# Substitutions in an antibody Fv against a MoaD/ThiS family protein

An arginine, following two phenylalanines on a β-strand, marked the binding site on this MoaD/ThiS family protein from Methanomethylovorans. Arginine offers a partner both a long side chain to pack against and a charged tip for hydrogen bonds. All structures and binding effects described here were computed, not measured.

Target sequence: MKTSRSENISSTVSLSISMEPSKKQQKRMFFRYGTRYEDVLRELGINQETVILLKDGELVPLDEVASSGNLSIKKITSQG

Starting Fv: VH: EVKLVESGGGLVQPGGSLSLSCAASGFDFGYSWMTWVRQPPGKALEWLALIRDKKNGETTEYSASVKGRFTISRDNSQSILYLQMNALRAEDSATYYCTREIISKLGPEYWGQGTTLTVSS VL: DIQMTQSPASLSVSVGETVTITCRATKNVEIILAWYQQKQGRSPQLLVYAASNLLDGVPSRFSGSGSGTQFSLRINSLQSEDFGNYYCQHSGNYPSTFGGGTKLEIK

Predicted structure:
């Protein structure tokens, strides 16, 4: 059975992405529906083992399908 | 660097078949959506087919002009994209491009150099 | 299926002029529209993605705008290397489609 757009398939996901410790402005990016947070990190060239992700303030697993909103990518600080 | 190299073009008769290959390197092929686009001589670009990455089930999409005649497929272990073309017609004569979609660019950024198919008697 | 109407089909202009190329989609494609430049005998090259984002390395004299069904590519202060063919493409759903192209020629 073919799936139509009327079956709740959105074409894009909009993420406002901020990174710490970077002081750069929040970057708005668009991804196709079905993109996972790990795919976003791969696109950004970020090693997923060095960061944690907060979606609208809540921790999210890397393999979760992304939904639109604010994504904070926080580096895990190494202990000196 | 990202590199896409198409091969397999040539001269075929109407009704014939031909398989195109695209060798990919410089990126994680299995995580990429791949497409074929063609361009008849002196004419506009025409999107043909898409195959999604492994996590999305390698599902496919086709333009109406080729659906049922062409089959897009991929070999992730060898990083090769394929286009099997059957029941070829004169209007299928074109340069065929392999492209890689970038998820944050919502479309193809990287293009091969193309391989040319001529369908004539 | 969503069709793209691109205009004009050709333009003959001089170096230093400003041009605008338009694309209209038959249905809403949000911002999922790209612009490509193709020089004779070469593969297309991406210029603008997501309607308005310039690919790194593309000169700032290029700009894209629009959303929904109406899109434009503007080229300020044309340079000799800007002549060639331009295409828009939507990927708002599948099948994706290209516009018919615009040939930009030196006057």

Binder residues carry HC (heavy chain) or LC (light chain), and unprefixed residues belong to the target. Numbering runs sequentially along each chain, without an antibody scheme.

In the starting model, HC Trp33 lay against that arginine, Arg32, while LC Tyr94 and the LC Ser91 backbone hydrogen-bonded to it. CDR-H3 covered Phe30 and Phe31 and reached the helix bearing Asp39, Arg42 and Glu43. CDR-L1 met Ser11, Thr12 and Phe30.

## Round 1: HC Y31F + LC I32Y

Predicted binding was weaker with this pair, so the starting design remained the baseline. HC Tyr31 had rested on Arg42, and LC Ile32 on Ser11 and Thr12. The variant could not be placed reliably, leaving no new contacts to explain the loss.

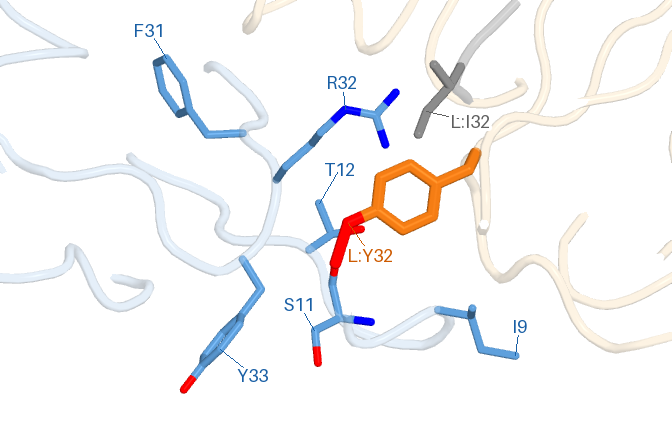
LC I32Y near target Ser11, Thr12 and Arg32, with the old side chain gray, the new one orange and target residues blue. Only one of the repeated predictions is pictured each time, with dashes for its possible hydrogen bonds; some don't hold up in repeat predictions, and the text doesn't count them.

## Round 2: HC I102V

Valine came out ahead in the prediction and entered the baseline. Both side chains only grazed Glu43 from CDR-H3. Elsewhere, HC Asp28 gained packing on Arg42 and LC Glu30 lost a hydrogen bond to Ser11, so the benefit may have been indirect.

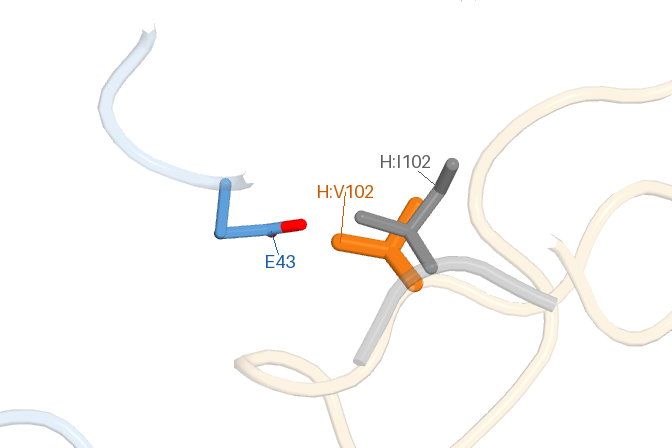
HC I102V beside target Glu43.

## Round 3: HC Y31F + HC S32Y + HC K55S

These substitutions weakened predicted binding and were dropped. HC Phe31 still met Arg42, and HC Tyr32 found no steady partner. In CDR-H2, serine removed lysine's salt bridges to Glu38 and Asp39, but also a positive charge near Arg36 and Arg42. HC Asp28 lost its packing on Arg42, as did HC Ser104 on Phe31. No single cause could be isolated.

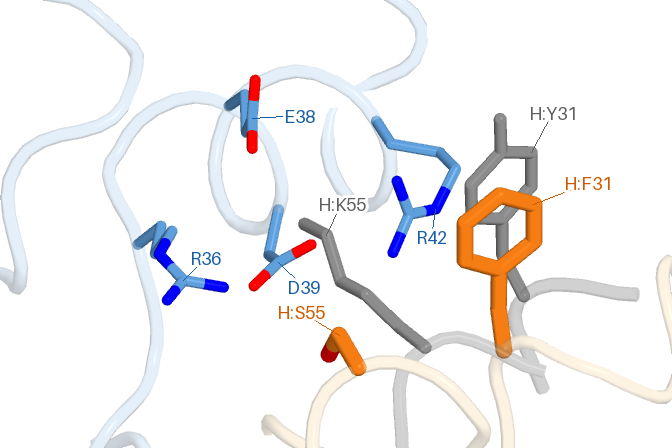
HC K55S and HC Y31F with target Arg36, Glu38, Asp39 and Arg42.

## Round 4: LC E30Y + LC S91A

The pair fell far behind in the prediction and was discarded. LC Glu30 had hydrogen-bonded to the backbone of Ser10 and Ser11, and the LC Ser91 backbone to Arg32. No dependable pose emerged. Alanine retains its backbone groups, which made the lost carboxylate a plausible but unproven cause.

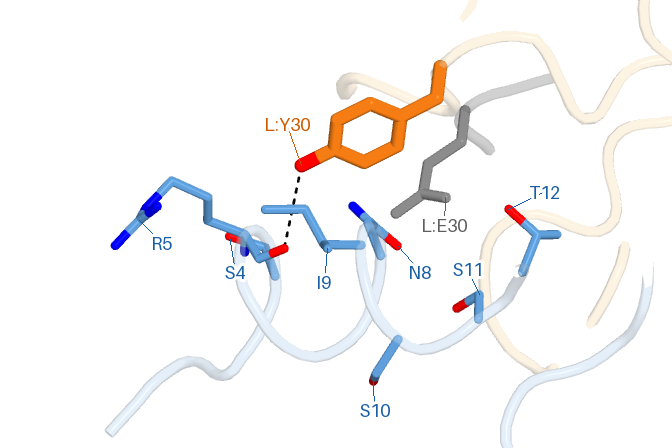
LC E30Y beside the target stretch from Asn8 to Thr12.

## Round 5: HC D28K + HC S104G + HC K105R + LC Y94P

Predicted binding was weaker, and the baseline stood. HC Gly104 formed a backbone hydrogen bond with Phe30 but gave up serine's contacts with Phe31 and Glu43. HC Lys28 left Arg42, LC Pro94 lost tyrosine's hold on Arg32, and HC Arg105 merely brushed Met29 and Phe30. The losses apparently outweighed the new bond.

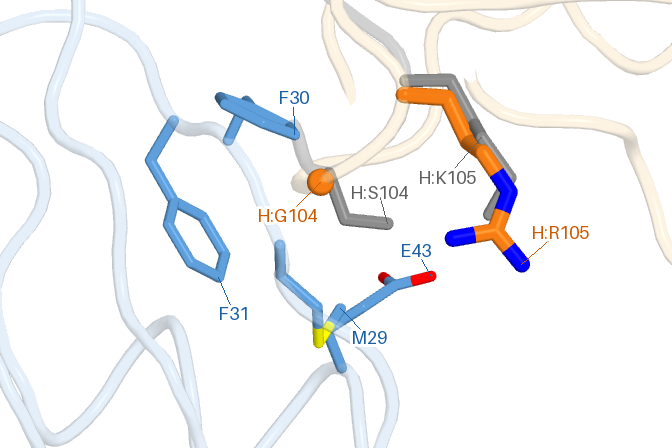
HC S104G and HC K105R with target Met29, Phe30, Phe31 and Glu43.

## Round 6: HC Y31N + LC I31V + LC N53I + LC Y94N

This variant came out behind in the prediction and was set aside. The pose shifted, although HC Asn31 still touched Arg42 and LC Val31 still touched Phe30. LC Ile53 lost Phe30, and LC Asn94 lost Arg32. Both replacements of LC Tyr94 thus broke the Arg32 contact, perhaps for lack of reach, though neither was tested alone.

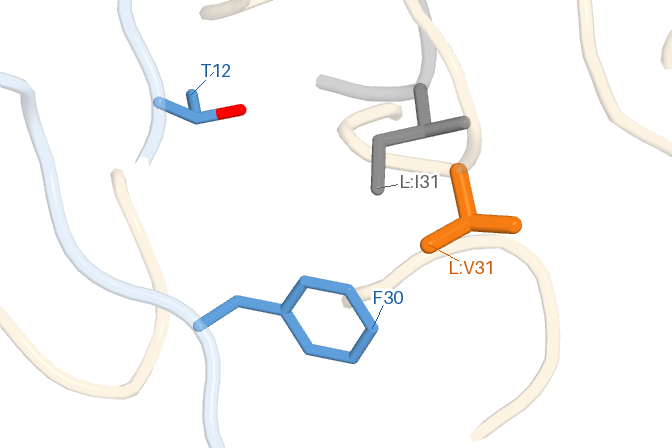
LC I31V beside target Thr12 and Phe30.

## Round 7: HC S104Y + LC S91H

Replacing both serines made predicted binding far weaker, and neither change was kept. HC Ser104 had fitted against Phe31 and Glu43, and LC Ser91 had bonded to Arg32 through its backbone. Rings may have crowded these sites, but the model gave no trustworthy pose to confirm it.

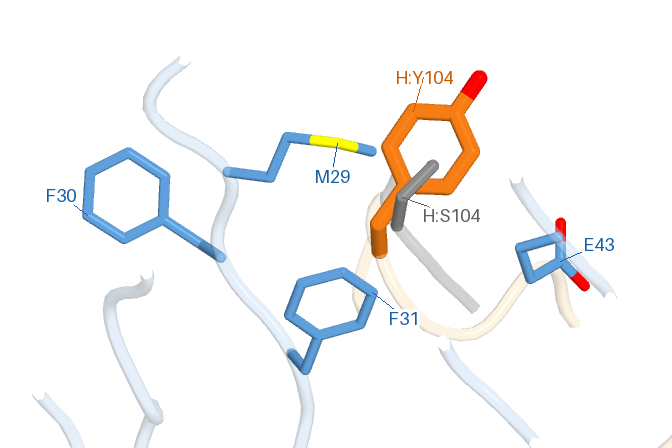
HC S104Y near target Phe30, Phe31 and Glu43.

## Round 8: HC Y31F + HC I103T + LC N53S + LC D56E

The prediction was essentially level, leaving the baseline in place. HC Thr103 kept Phe31 but lost isoleucine's packing on Asp39 and Glu43. In CDR-L2, the Phe30 contact faded and a salt bridge to Lys27 disappeared. New contacts from the HC Ser104 backbone to Glu43 and from LC Glu30 to Ser11 may have compensated.

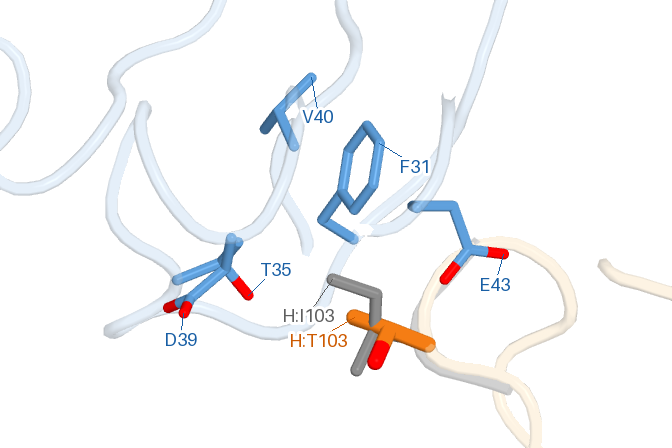
HC I103T among target Phe31, Asp39 and Glu43.

## Round 9: HC Y31F

Alone, this substitution left predicted binding about the same and was not adopted. Phenylalanine lay against Arg42 as tyrosine had, suggesting that the hydroxyl contributed little.

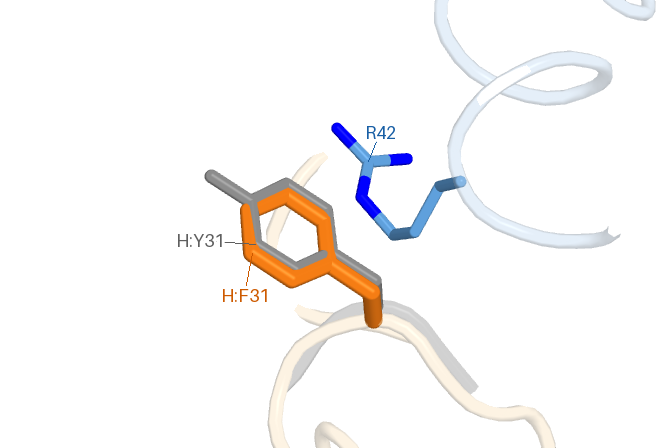
HC Y31F beside target Arg42.

## Round 10: HC L106P

Proline came out far behind in the prediction and was rejected. HC Leu106 had nestled among Thr12, Phe30, Phe31 and Arg32, whereas the variant had no reliable placement. Proline probably filled this largely nonpolar site poorly, and it may also have distorted CDR-H3.

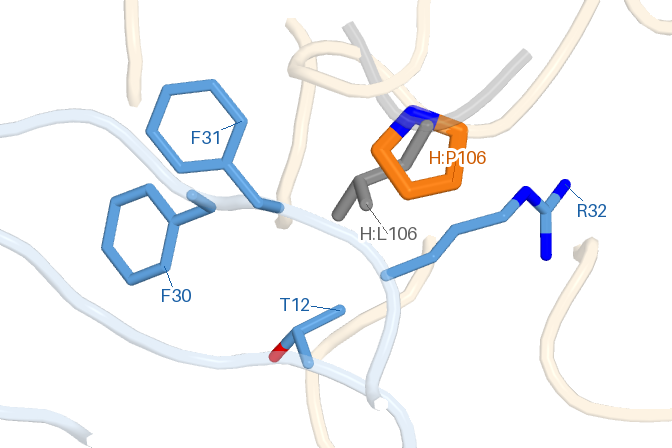
HC L106P with target Thr12, Phe30, Phe31 and Arg32.

## Round 11: HC D28S + HC Y31G + HC S104L + HC L106Q

Predicted binding was far weaker, so the baseline held. The set shortened side chains that had met Arg42, added bulk beside Phe31 and Glu43, and put a polar amide in place of HC Leu106. With the resulting pose uncertain, their effects could not be separated.

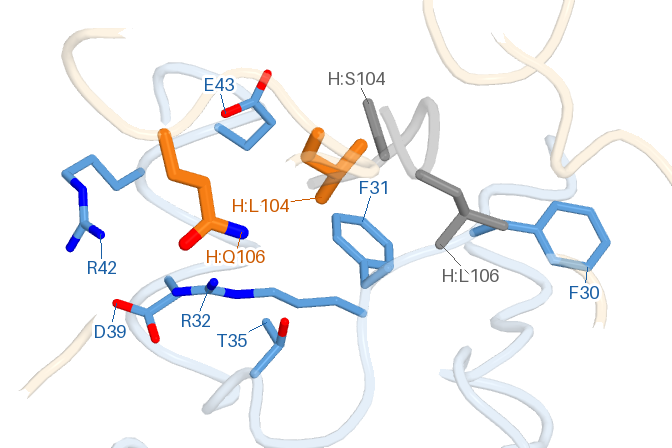
HC S104L and HC L106Q near target Phe30, Phe31, Arg32 and Glu43.

## Round 12: HC Y31F + HC I103P + LC I32Y

Together these gave stronger predicted binding and became the baseline. HC Ile103 had lain against Phe31, Asp39 and Glu43. Proline kept Glu43, packed against Arg32 and made a backbone-to-backbone hydrogen bond with that arginine. LC Tyr32 extended isoleucine's Thr12 contact to Ile9 and Arg32, and bonded to the backbone of Ser10 and Tyr33. HC Phe31 stayed on Arg42.

The two aromatic substitutions had lost in round 1, without HC Val102 or HC Pro103. The altered CDR-H3, perhaps stiffened by proline, may have allowed the tyrosine to fit.

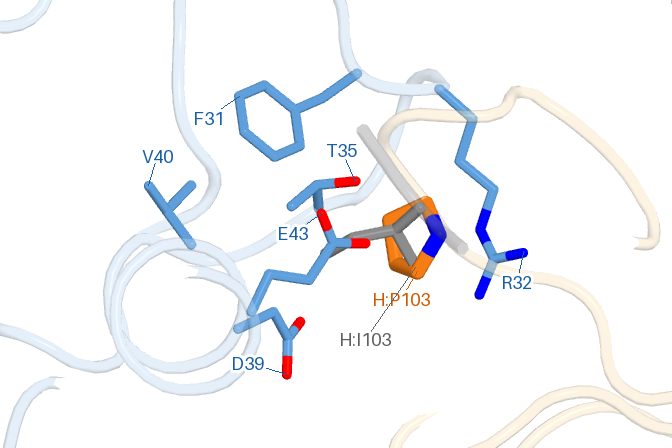
HC I103P among target Phe31, Arg32, Asp39 and Glu43.

## Round 13: HC R52K + HC K55S

This CDR-H2 pair came out ahead in the prediction and was carried forward. Neither residue at HC 52 held a steady target contact. HC Ser55 traded lysine's Glu38 salt bridge and Arg36 packing for a backbone hydrogen bond to Arg36, while HC Val102 settled against Glu43. Since HC K55S had also been in round 3's losing set, any benefit from it may have depended on context.

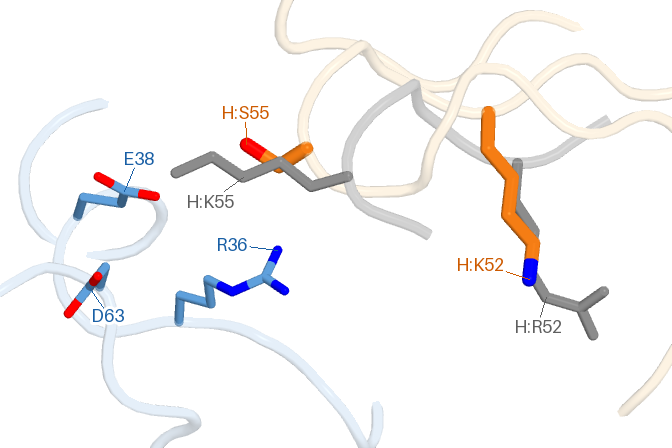
HC K55S and HC R52K with target Arg36, Glu38 and Asp63.

## Round 14: HC G30K + HC S32Y + HC E109D + LC G92I

Predicted binding strengthened, and all four joined the baseline. HC Tyr32 now reached Arg42, unlike in round 3, and LC Ile92 rested on Ser11 where glycine had only skimmed Ile9. HC positions 30 and 109 had no steady target contact. Added packing, including HC Pro103 on Thr35 and HC Leu106 on Phe30, plausibly outweighed the salt bridges lost from HC Asp28 to Arg42 and HC Glu101 to Arg32.

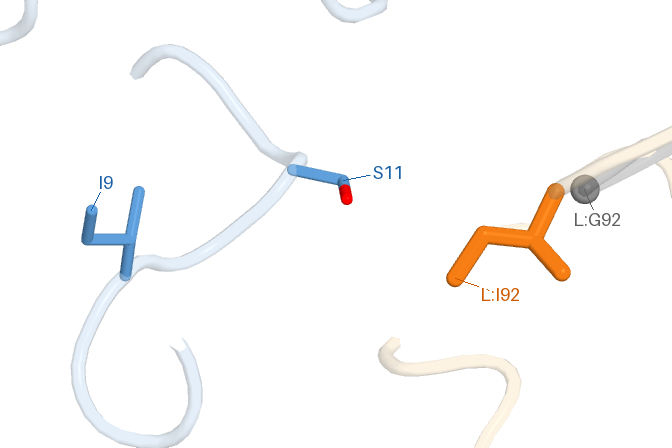
LC G92I beside target Ile9 and Ser11.

## Round 15: HC S55T + HC S104E + LC I31P

The prediction put this set far behind, and it was dropped. HC Ser55 had scarcely met Arg36, but HC Ser104 had bonded to Glu43, and LC Ile31 had covered Thr12 and Phe30. No credible pose remained. Glutamate may have repelled Glu43, or proline may have bent CDR-L1.

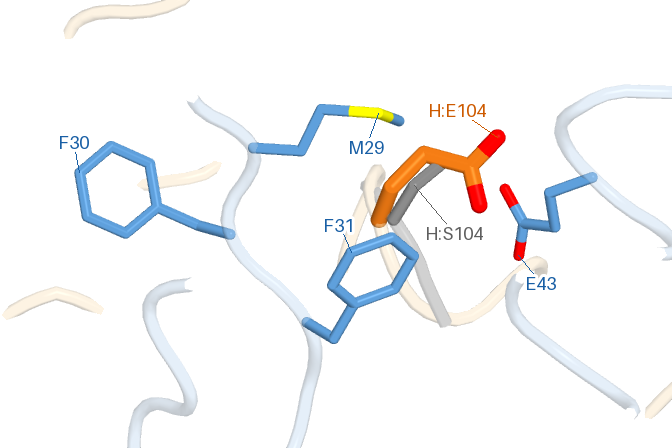
HC S104E, overlaid on the earlier design's pose, near target Phe31 and Glu43.

## Round 16: LC Y32W

With tryptophan, predicted binding was weaker, so tyrosine stayed. The larger ring bonded to Thr12 and lay on Phe30 and Phe31, but lost tyrosine's Arg32 packing and its bonds to the Ser11 and Tyr33 backbone. HC Leu106 lost both phenylalanines, suggesting competition for the same surface.

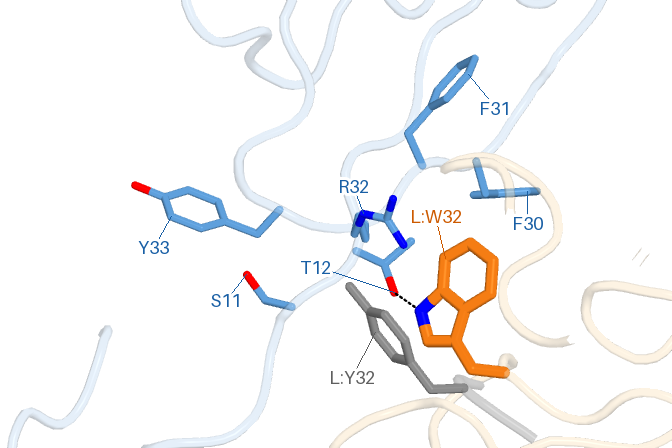
LC Y32W with target Ser11, Thr12 and Phe30 through Tyr33.

## Round 17: HC P103W + HC S104F + HC L106V + LC Y32R

Far weaker predicted binding ruled out this combination. The replaced residues had together gripped Phe30, Phe31, Arg32 and Glu43, and the variant found no convincing placement. Crowding in CDR-H3 and a new positive charge near Arg32 were both possible causes.

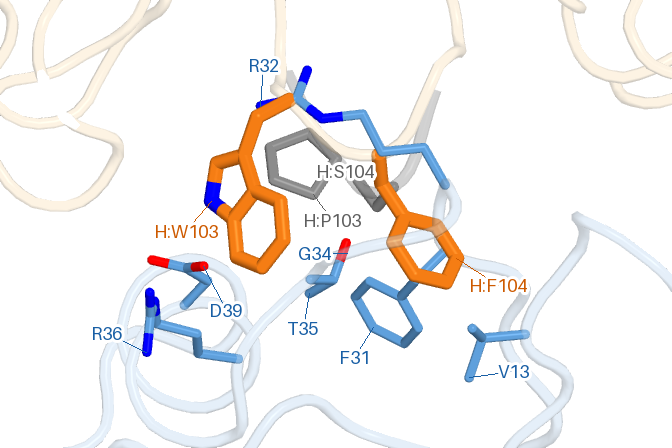
HC P103W and HC S104F, overlaid on the earlier design's pose, near target Phe31, Arg32 and Thr35.

## Round 18: LC I31K

Lysine came out behind in the prediction and was not retained. It kept the Phe30 contact but lost Thr12. Branched, nonpolar isoleucine probably spanned the two better than a flexible, charged chain.

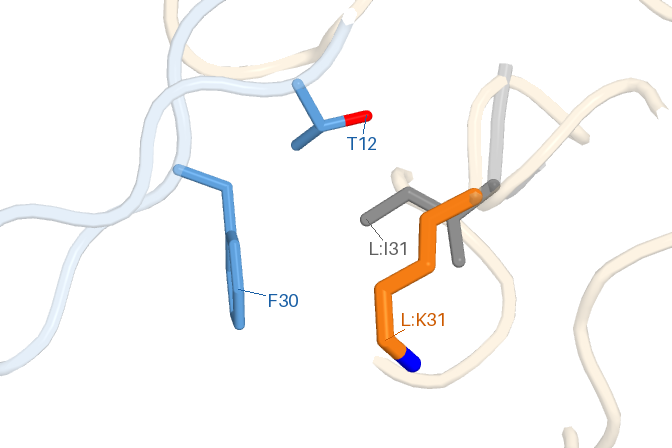
LC I31K beside target Thr12 and Phe30.

## The accumulated substitutions

The best design was the round 14 baseline, with far stronger predicted binding than the start and a confidently modelled interface. It carried HC G30K + Y31F + S32Y + R52K + K55S + I102V + I103P + E109D and LC I32Y + G92I.

Final Fv: VH: EVKLVESGGGLVQPGGSLSLSCAASGFDFKFYWMTWVRQPPGKALEWLALIKDKSNGETTEYSASVKGRFTISRDNSQSILYLQMNALRAEDSATYYCTREVPSKLGPDYWGQGTTLTVSS VL: DIQMTQSPASLSVSVGETVTITCRATKNVEIYLAWYQQKQGRSPQLLVYAASNLLDGVPSRFSGSGSGTQFSLRINSLQSEDFGNYYCQHSINYPSTFGGGTKLEIK

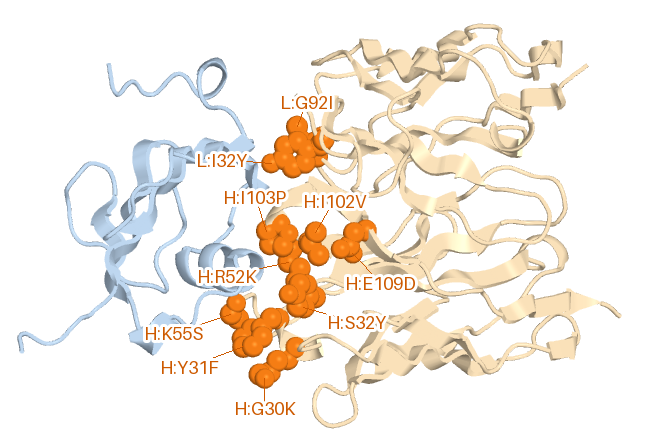
The whole final complex, with the target pale blue, the binder pale orange and side chains that differ from the start as orange spheres.

The predictions favored a binder that surrounded Arg32 and covered the adjacent phenylalanines. HC Trp33, HC Pro103 and LC Tyr32 packed against the arginine, with the latter two also bonding to target backbone. Nonpolar HC Leu106 and LC Ile31 suited Phe30, and small, polar HC Ser104 suited Glu43. At the edges, aromatic rings at HC 31 and 32 met Arg42, while LC Glu30 supplied hydrogen bonds and LC Ile92 packing around Ser11. Several of these preferences rested only on combined substitutions.

The predictions directly disfavored proline at HC 106, tryptophan at LC 32 and lysine at LC 31. Less directly, they argued against bulk or negative charge at HC 104, and against giving up LC Glu30 or LC Tyr94.